A glycine in a surface loop stood out at this site on Protein Ves from Roseobacteraceae: lacking a side chain, it left its backbone open to the binder, a 122-residue nanobody. All structures and binding effects described here were predicted, and none came from measurements.

Target sequence: MPTPWKNGGGLTREIASHSNIDDIHWRLSIADVDRDGPFSCFPGLSRILTVIEGNGMTLHTDDATLSAQPHQPLAFAGDLPVTGRLIDGPVRNFNLIFDPQHVRPSVRLHQGPQTLNLAPADHAVHCLNGTVDLNGTTLNPGDTALITSGDIYMPDKTEIICVTL

Starting nanobody: QVQLVESGGGSVQPGESLRLSCQASGRIDSLHSIAWYRQAPGKQRELVARILKSGVLVYGDSAWGRFTISRDNTRNTVYLQMTSLNVEDTAVYYCNGNLKPDKPDDDDNDYWGRGTQVTVSS

The predicted pose of the binder on its target:
Amino acid sequence: MPTPWKNGGGLTREIASHSNIDDIHWRLSIADVDRDGPFSCFPGLSRILTVIEGNGMTLHTDDATLSAQPHQPLAFAGDLPVTGRLIDGPVRNFNLIFDPQHVRPSVRLHQGPQTLNLAPADHAVHCLNGTVDLNGTTLNPGDTALITSGDIYMPDKTEIICVTL
Amino acid sequence: QVQLVESGGGSVQPGESLRLSCQASGRIDSLHSIAWYRQAPGKQRELVARILKSGVLVYGDSAWGRFTISRDNTRNTVYLQMTSLNVEDTAVYYCNGNLKPDKPDDDDNDYWGRGTQVTVSS
């Protein structure tokens, strides 16, 4: 279920998450952001934000401005008070929110043509563009696979995000 | 031949949950994958979730965070647990089984159930 932001500037859909009884270990989501505004804070957690559609945004803090360029993962502390400013229109963001005491994740974008070999670990593979083959099944744009190992066959004009947790 | 029979559909209000079941006849362990698809009125059939024999899980765009696929090999059954249902989830839900890895020429190895109706109305 898409979740509207309190300020009306965006919608968030959770892709996947993992938690223990009382603790979030990690959460993956996609947010559609159509106006400037403050980000939610997540004390004790870390974030990796990637702009996957649009021209990017800047994140303004008391001490600095961070640049979220398209297709470049940007890591920052979850409790950092941040106001986002869009660069030339709306964006779609792929978000990983995680507890750094429990996971040491990576977020990487890959483009075809190529074959990727995923070493044993907990992976989330989200298809952005085109159609790829993951362990003998197809992923279309918007699909996400949860997998521990395998091969991804990526034709030309394909793109995925691979999260290793 | 594998036959797939869906059950568990019905009418619910927004915010409620349902669990769909897909029971396979014959050899479920011979299937490469079992999946749930759905088709809403006037729309194309779309993937909801797929589970591969290896345990790989694939979720389509419509299922994020709300639906979970699982398999019980002792009952030869695959489940779709649906939570936080809304009116856009109204559709016929179909179980699909696939004998071989999906390749560009794979349209002749699918088995489909007859479907189970899910209706979400306020």
């Amino acid at each position: 279920m898409p979740t509207p932001w309190k300020n009306g500037g965006g919608l968030t859909r959770e892709i996947a998450s993992h938690s223990n009884i009382d603790d979030i270990h990690w959460r993956l989501s996609i947010a559609d952001v159509d106006r400037d505004g403050p980000f939610s804070c997540f004390p004790g957690l870390s974030r990796i934000l990637t702009v996957i559609e649009g021209n990017g945004m800047t994140l303004h803090t008391d001490d600095a401005t961070l640049s979220a360029q398209p297709h470049q993962p940007l890591a920052f502390a979850g409790d950092l008070p941040v106001t986002g400013r869009l660069i030339d229109g709306p964006v779609r963001n792929f978000n990983l929110i995680f507890d750094p005491q429990h996971v040491r994740p990576s977020v990487r974008l890959h483009q075809g043509p190529q074959t990727l070999n995923l070493a044993p670990a907990d992976h989330a593979v989200h298809c952005l563009n085109g159609t790829v083959d993951l362990n003998g099944t197809t992923l279309n744009p918007g699909d996400t696979a949860l997998i521990t190992s395998g091969d991804i066959y990526m034709p030309d004009k394909t793109e995925i995000i691979c999260v290793t947790l | 031949q594998v036959q797939l029979v869906e059950s568990g559909g019905g009418s619910v209000q927004p915010g409620e949950s349902l669990r769909l079941s897909c029971q396979a006849s014959g050899r479920i362990d011979s299937l490469h994958s079992i999946a749930w698809y759905r088709q809403a009125p006037g729309k194309q059939r779309e993937l909801v979730a797929r589970i591969l024999k290896s345990g790989v899980l694939v979720y389509g765009d419509s299922a994020w965070g709300r639906f979970t696929i699982s398999r019980d090999n002792t009952r030869n059954t695959v489940y779709l647990q649906m939570t936080s249902l809304n009116v856009e989830d109204t559709a016929v839900y179909y179980c699909n089984g696939n004998l071989k890895p999906d390749k560009p020429d794979d349209d002749d190895n699918d088995y489909w159930g007859r479907g189970t109706q899910v209706t979400v109305s306020s």

Numbering runs sequentially along each chain, without an antibody scheme. That glycine, the target's Gly136, initially met the nanobody's His32, Pro101 and Asp102. Nearby, CDR2 paired backbone to backbone with the target strand holding Thr144 and Leu146, while framework residue Asp61 formed a salt bridge with target Arg13. Each variant was made by mutating the incumbent, the best nanobody so far, and was compared with it.

## Variant 1: positions 50 and 58

Arg50 to Asn with Val58 to Ala, both in CDR2, yielded a looser predicted binder. Arg50 had only grazed target Thr137, whereas Val58 had rested against target Leu139 and Ala145. Alanine would cover less of that hydrophobic patch, but the variant could not be placed reliably, so this remained an inference.

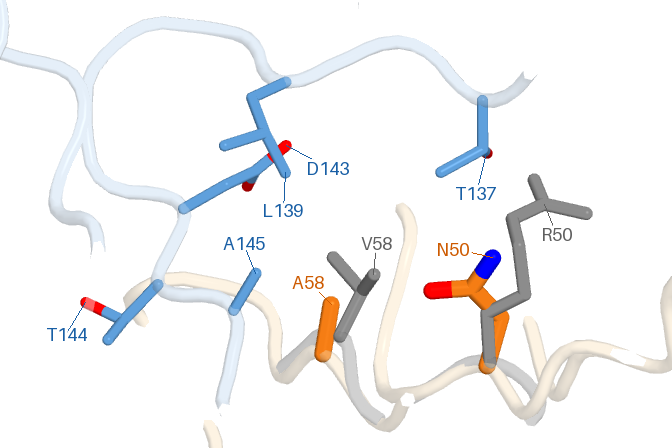
Val58 to Ala and Arg50 to Asn near target Thr137, Leu139 and Ala145, overlaid on the earlier pose, with old side chains gray, new ones orange and target residues blue. Dashes in these pictures mark polar contacts in a single prediction; a bond that most other predictions lack is treated as absent in the text.

## Variant 2: positions 58 and 109

Following Val58 to Ile and Asn109 to Gly, the complex showed impaired predicted binding. Isoleucine kept valine's branched, nonpolar character, and Asn109 in CDR3 had made no lasting target contact. No dependable pose emerged, and the old contacts did not explain the loss.

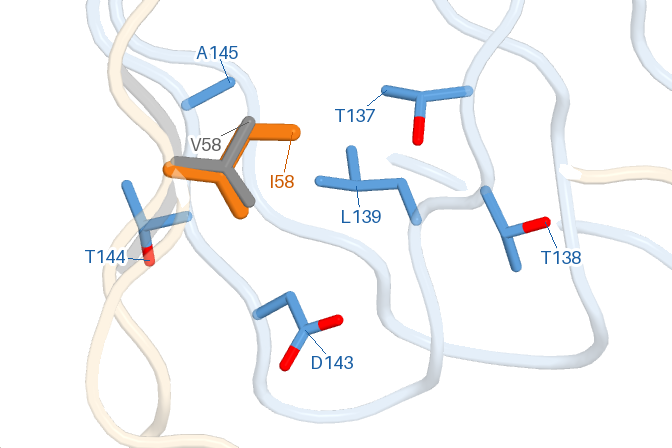
Val58 to Ile beside target Leu139 and Ala145.

## Variant 3: positions 32, 58 and 102

His32 to Leu, Val58 to Ile and Asp102 to Asn together seemed to hurt modelled binding. His32 in CDR1 had hydrogen-bonded to the target's Gly136 backbone, which a leucine side chain cannot do. Asp102 in CDR3 had bonded to target Gly136 and Thr138. The new arrangement was uncertain, and no single mutation could be blamed.

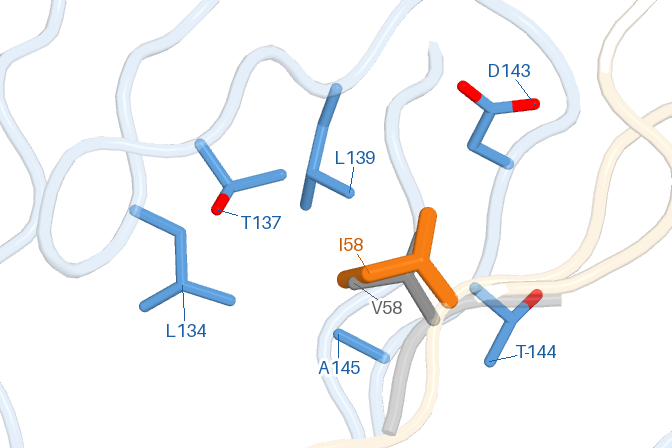
Val58 to Ile among target Leu134, Leu139 and Ala145.

## Variant 4: positions 57 and 102

Leu57 to Asp plus Asp102 to Leu gave a weaker binder in the model, with no convincing pose. Leu57 in CDR2 had paired with target Leu146 through the backbone, and aspartate generally suits strands poorly. Leucine at 102, meanwhile, offered no polar side chain for target Thr138.

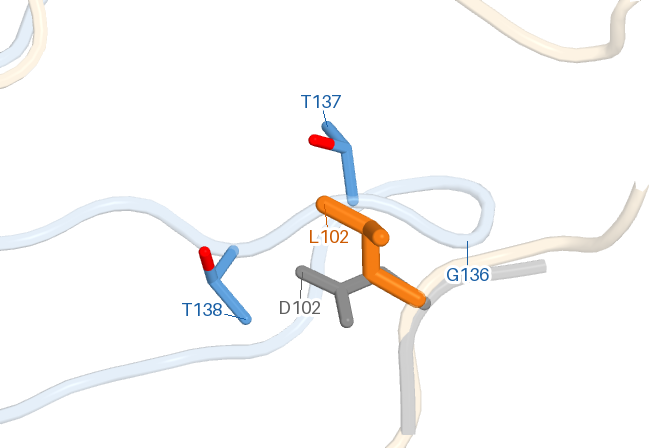
Asp102 to Leu next to target Gly136, Thr137 and Thr138.

## Variant 5: positions 58 and 103

After Val58 to Pro and Lys103 to His, computed binding declined. Lys103 in CDR3 had no regular partner on the target, but Val58 lay between the two strand-pairing residues. Proline could have distorted that stretch, although the structure was too uncertain to show it.

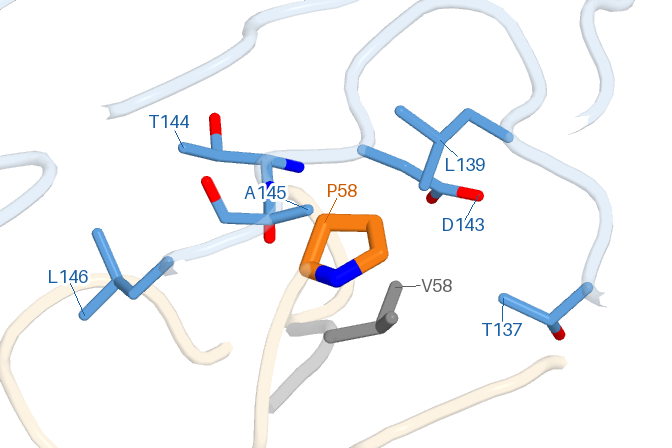
Val58 to Pro near target Thr144, Ala145 and Leu146, overlaid on the earlier pose.

## Variant 6: positions 56 and 101

Val56 to Leu with Pro101 to Ile appeared to weaken predicted binding and left the pose unresolved. Val56 in CDR2 had leaned on target Ile147, and Pro101 in CDR3 on target Gly136. Both replacements were hydrophobic, but losing proline's ring may have loosened CDR3.

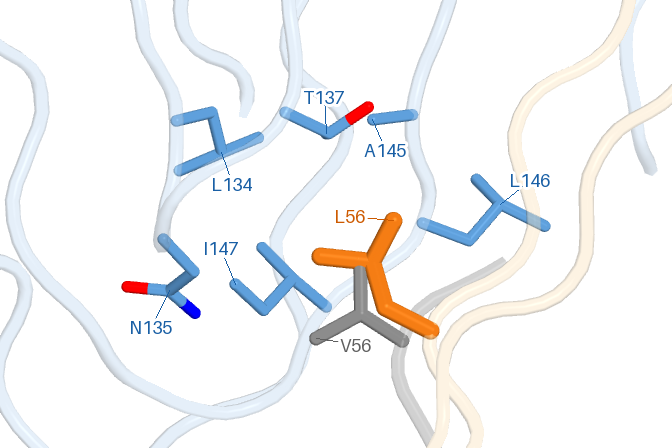
Val56 to Leu near target Leu146 and Ile147.

## Variant 7: positions 57, 58 and 102

Leu57 to Val, Val58 to Leu and Asp102 to Arg produced a looser binder in the calculation. The first two reshaped the segment lying along target Ala145 and Leu146. The third put a long, positive side chain where a short acid had met target Thr138. Without a trustworthy pose, their effects stayed entangled.

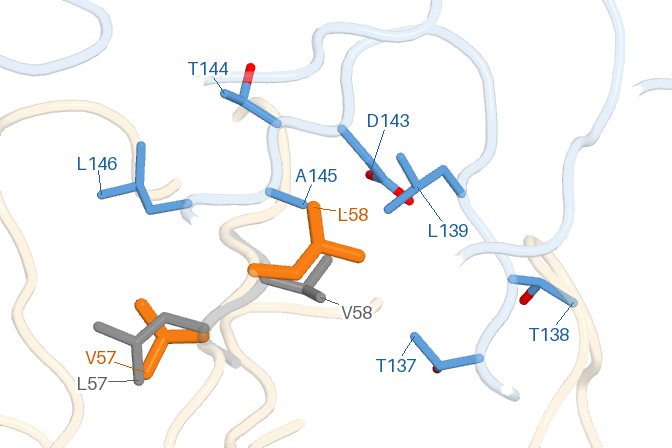
Val58 to Leu and Leu57 to Val by target Leu139, Ala145 and Leu146, overlaid on the earlier pose.

## Variant 8: positions 52, 57 and 59

With Leu52 to Asn, Leu57 to Ile and Tyr59 to His, all in CDR2, modelled binding deteriorated. Leu52 had nestled against target Thr137, while Leu57 and Tyr59 had paired with target Leu146 and Thr144. Making two of these positions more polar perhaps cost some packing, but no firm placement supported that guess.

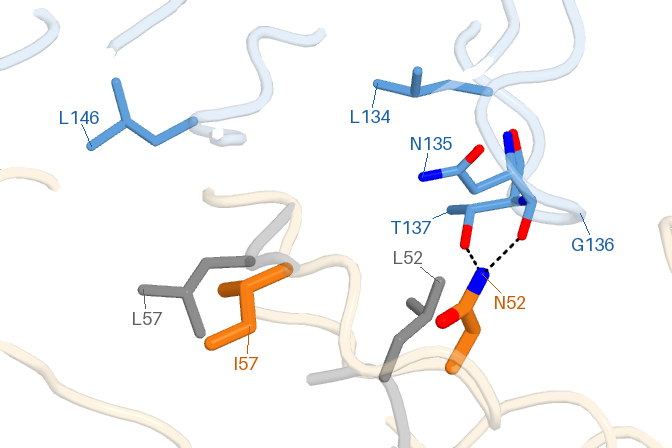
Leu52 to Asn and Leu57 to Ile near target Thr137 and Leu146.

## Variant 9: positions 34 and 58

Ile34 to Met with Val58 to Ile seemed to harm predicted binding. Ile34 in CDR1 had no persistent target contact, so any effect there was probably indirect. Position 58 stayed hydrophobic, and the unsettled pose offered no explanation.

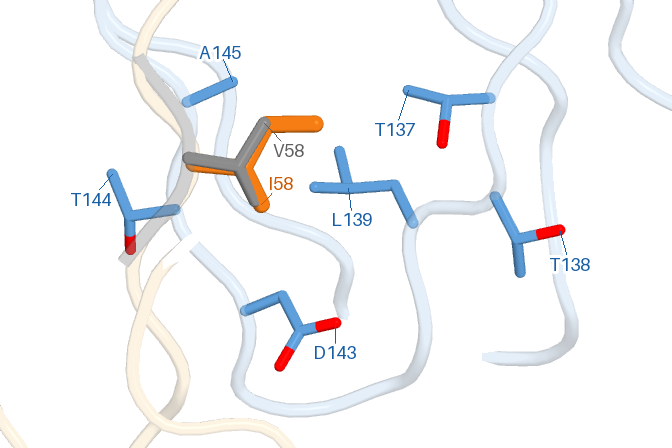
Val58 to Ile near target Thr137, Leu139 and Ala145.

## Variant 10: positions 32, 56 and 102

His32 to Thr, Val56 to Tyr and Asp102 to Ala yielded a poorer predicted binder. Tyrosine added bulk where valine had touched target Ile147, while the other mutations shortened side chains at the target's Gly136 and Thr138. Weaker hydrogen bonding there was plausible, though the binding geometry was unclear.

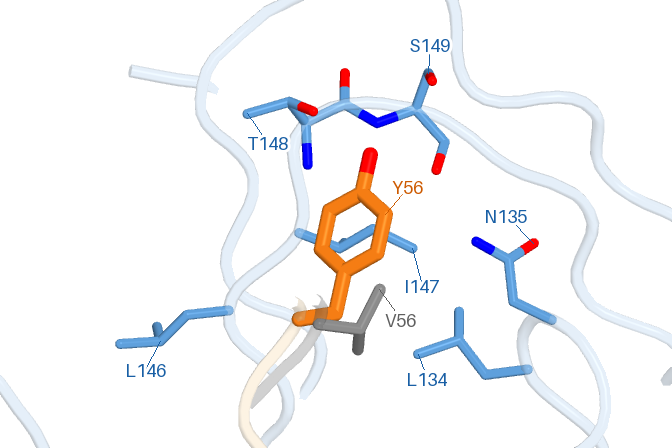
Val56 to Tyr near target Ile147, Thr148 and Ser149, overlaid on the earlier pose.

## Variant 11: positions 32 and 102

Following His32 to Leu and Asp102 to Asn, the complex was predicted to bind less well, again without a credible pose. This was variant 3 with Val58 left alone, so these two mutations sufficed for a loss. That suggested the polar contacts around target Gly136 and Thr138 mattered, without telling which mattered more.

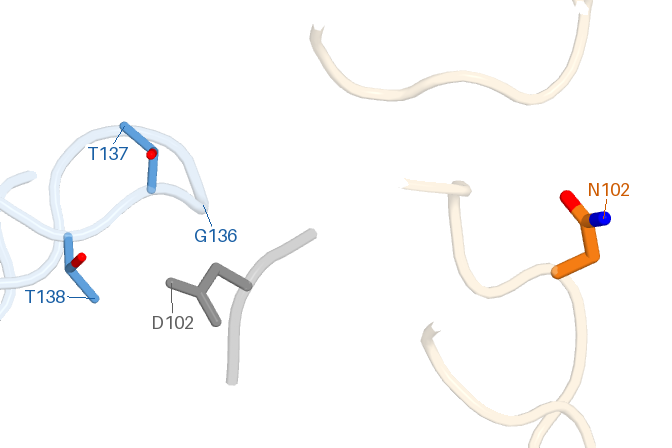
Asp102 to Asn by target Gly136 and Thr138, overlaid on the earlier pose.

## Variant 12: positions 52 and 59

Leu52 to Ile plus Tyr59 to Leu looked harmful to computed binding. One moved a side-chain branch beside target Thr137, and the other removed an aromatic ring from the residue paired with target Thr144. Shape may have mattered beyond hydrophobicity, but the model found no reliable fit.

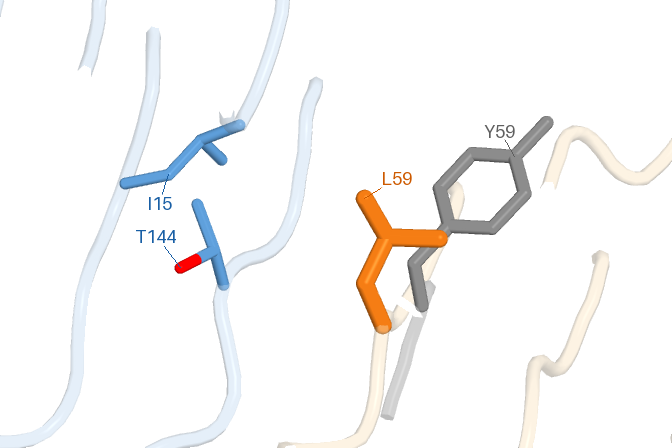
Tyr59 to Leu near target Ile15 and Thr144.

## Variant 13: positions 59 and 98

Tyr59 to Phe with Asn98 to Gln yielded a tighter predicted binder. Phe59 kept the backbone bond to target Thr144 and also packed against target Leu146, a suitable neighbour for a nonpolar ring. Position 98 in CDR3 had no consistent target contact before or after. The ring was the more visible explanation, but neither mutation was tried alone. Both were carried forward in the new incumbent.

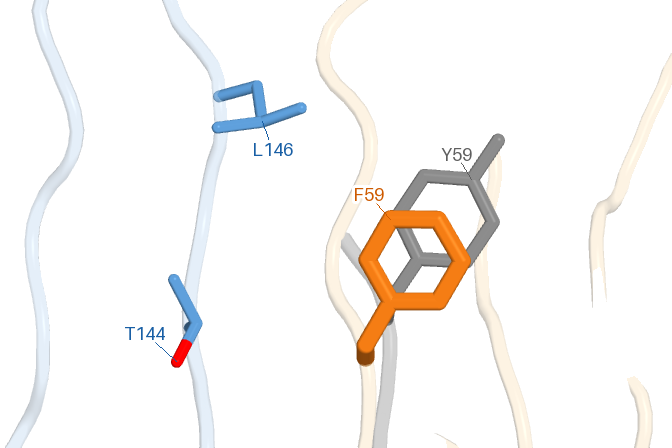
Tyr59 to Phe beside target Thr144 and Leu146.

## Variant 14: positions 57 and 101

After Leu57 to Phe and Pro101 to Ile, predicted binding fell sharply, and the nanobody had no well-defined placement. Leu57 had held the backbone link to target Leu146, and Pro101 had sat against target Gly136. Disturbing both the paired strand and CDR3 might have accounted for the size of the drop.

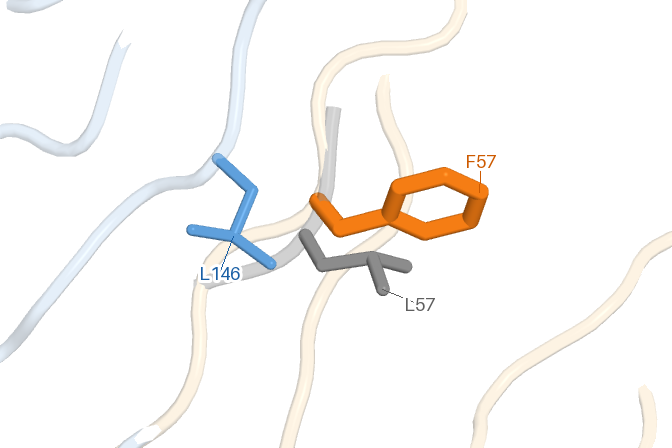
Leu57 to Phe next to target Leu146.

## Variant 15: positions 56, 103 and 107

Val56 to Tyr, Lys103 to Arg and Asp107 to Arg seemed to help modelled binding. Tyr56 retained the packing on target Ile147 and added hydrogen bonds to target Thr148 and Ser149. Positions 103 and 107 in CDR3 still made no sustained contact, although the loop became more positive.

Elsewhere, His32 switched from the target's Gly136 backbone to that of Asn135, Gln98 bonded to the Gly136 backbone, and Arg50 settled against target Thr137. Tyr56 had also appeared in variant 10, which lost, so context evidently mattered. All three mutations entered the incumbent and shared the credit.

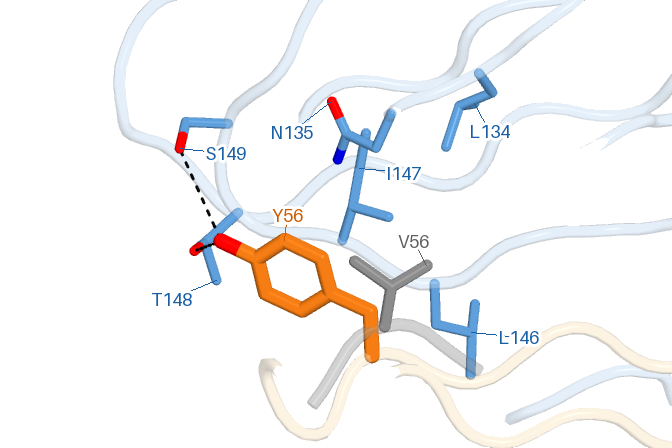
Val56 to Tyr beside target Ile147, Thr148 and Ser149.

## Variant 16: positions 56 and 101

Tyr56 to Leu with Pro101 to Leu gave a much looser predicted binder and no secure pose. Leucine lacked the hydroxyl that could reach target Thr148 and Ser149. However, this variant also gave up the proline against target Gly136, as two earlier losers had, so the loss could not be pinned on position 56.

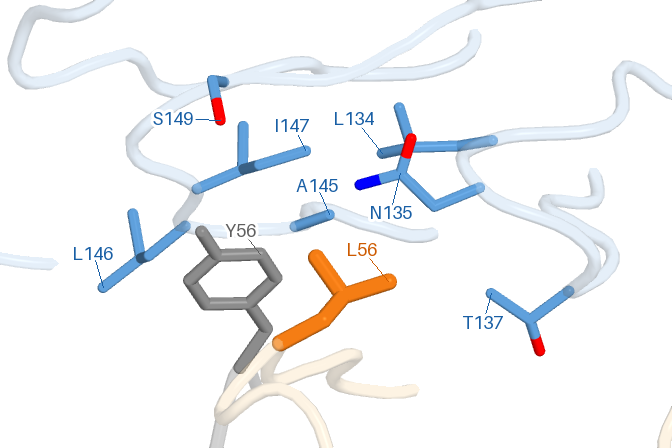
Tyr56 to Leu near target Ile147 and Ser149.

## Variant 17: positions 32, 58 and 101

Following His32 to Ser, Val58 to Arg and Pro101 to Leu, computed binding was badly impaired. Serine might have been too short to reach target Asn135, arginine brought charge to the target's nonpolar Leu139 and Ala145, and the proline at target Gly136 was gone. The doubtful pose left all three under suspicion.

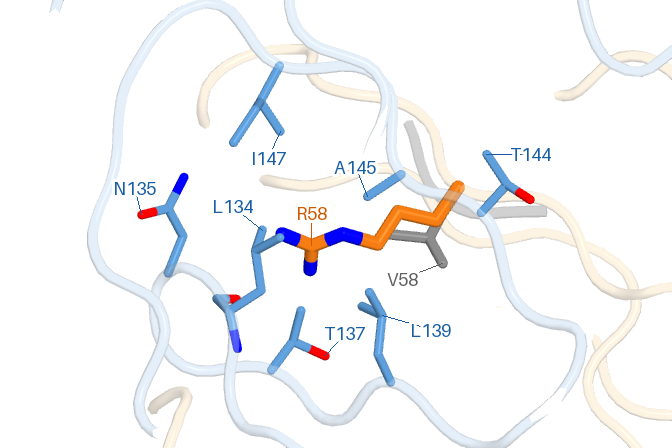
Val58 to Arg near target Leu139 and Ala145, overlaid on the earlier pose.

## Variant 18: positions 56 and 58

Tyr56 to Gly with Val58 to Ile appeared to help predicted binding greatly. Gly56 lost tyrosine's hydrogen bonds and only brushed target Leu146 and Ile147, while Ile58 packed on target Leu139 and Ala145 as valine had. These contacts did not explain so large a gain. Ile58 had featured in three losing variants, so perhaps glycine's flexibility, or the mutations already accepted, let it fit better. Both mutations were kept.

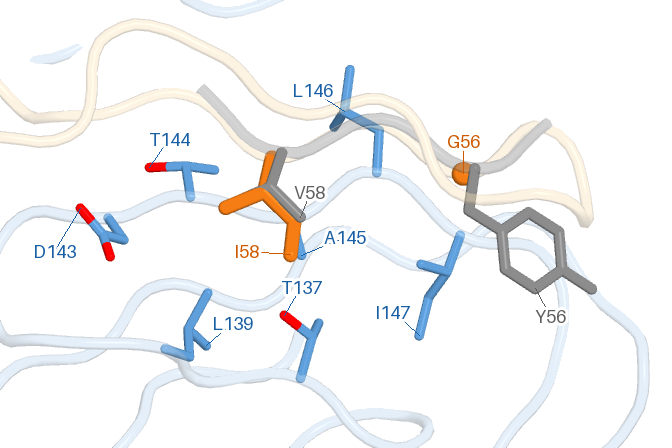
Val58 to Ile and Tyr56 to Gly along target Leu139, Ala145, Leu146 and Ile147.

## The overall best design

Variant 18 was the best overall, with a confidently modelled interface and far better predicted binding than the start. It carried Val56 to Gly, Val58 to Ile, Tyr59 to Phe, Asn98 to Gln, Lys103 to Arg and Asp107 to Arg.

Final nanobody: QVQLVESGGGSVQPGESLRLSCQASGRIDSLHSIAWYRQAPGKQRELVARILKSGGLIFGDSAWGRFTISRDNTRNTVYLQMTSLNVEDTAVYYCNGQLKPDRPDDRDNDYWGRGTQVTVSS

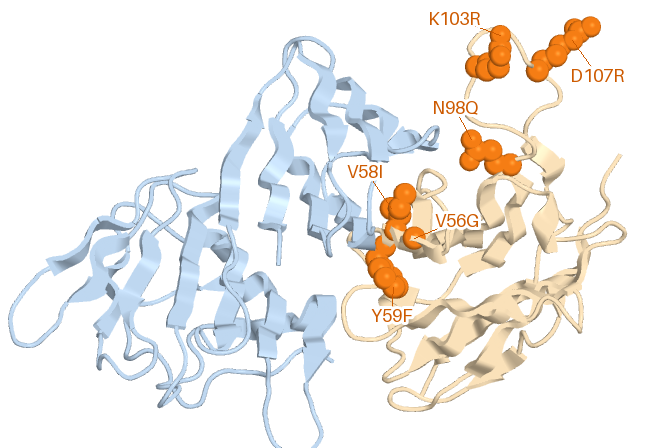
The final complex, with the target pale blue, the binder pale orange and side chains that differ from the start as orange spheres.

Along the target's Thr144 to Leu146 strand, the predictions favored backbone pairing through the binder's Leu57 and Phe59, with a branched hydrophobic residue at 58 covering target Leu139 and Ala145. Position 56 needed no side chain in this setting.

Around the target's Asn135 to Thr138, they favored hydrogen bonding from the binder's His32, Arg50, Gln98 and Asp102, with Leu52 and Pro101 supplying packing. Asp102 ended up near target Asp133, a possible repulsion, yet every variant replacing it lost.

In the framework, the binder's aromatic Trp64 lay against target Arg13, Ile15, Ile30, His126 and Gly142. Its acidic Asp61 now paired with target Arg92, and its Gly65 bonded to the target's Glu14 backbone. These positions were never varied.

The predictions argued against replacing the binder's His32, Leu52, Leu57, Pro101 or Asp102, against losing the six-membered ring at 59, and against alanine, leucine, proline or arginine at 58. Since every variant combined mutations, these were recurring or suggestive patterns rather than isolated effects.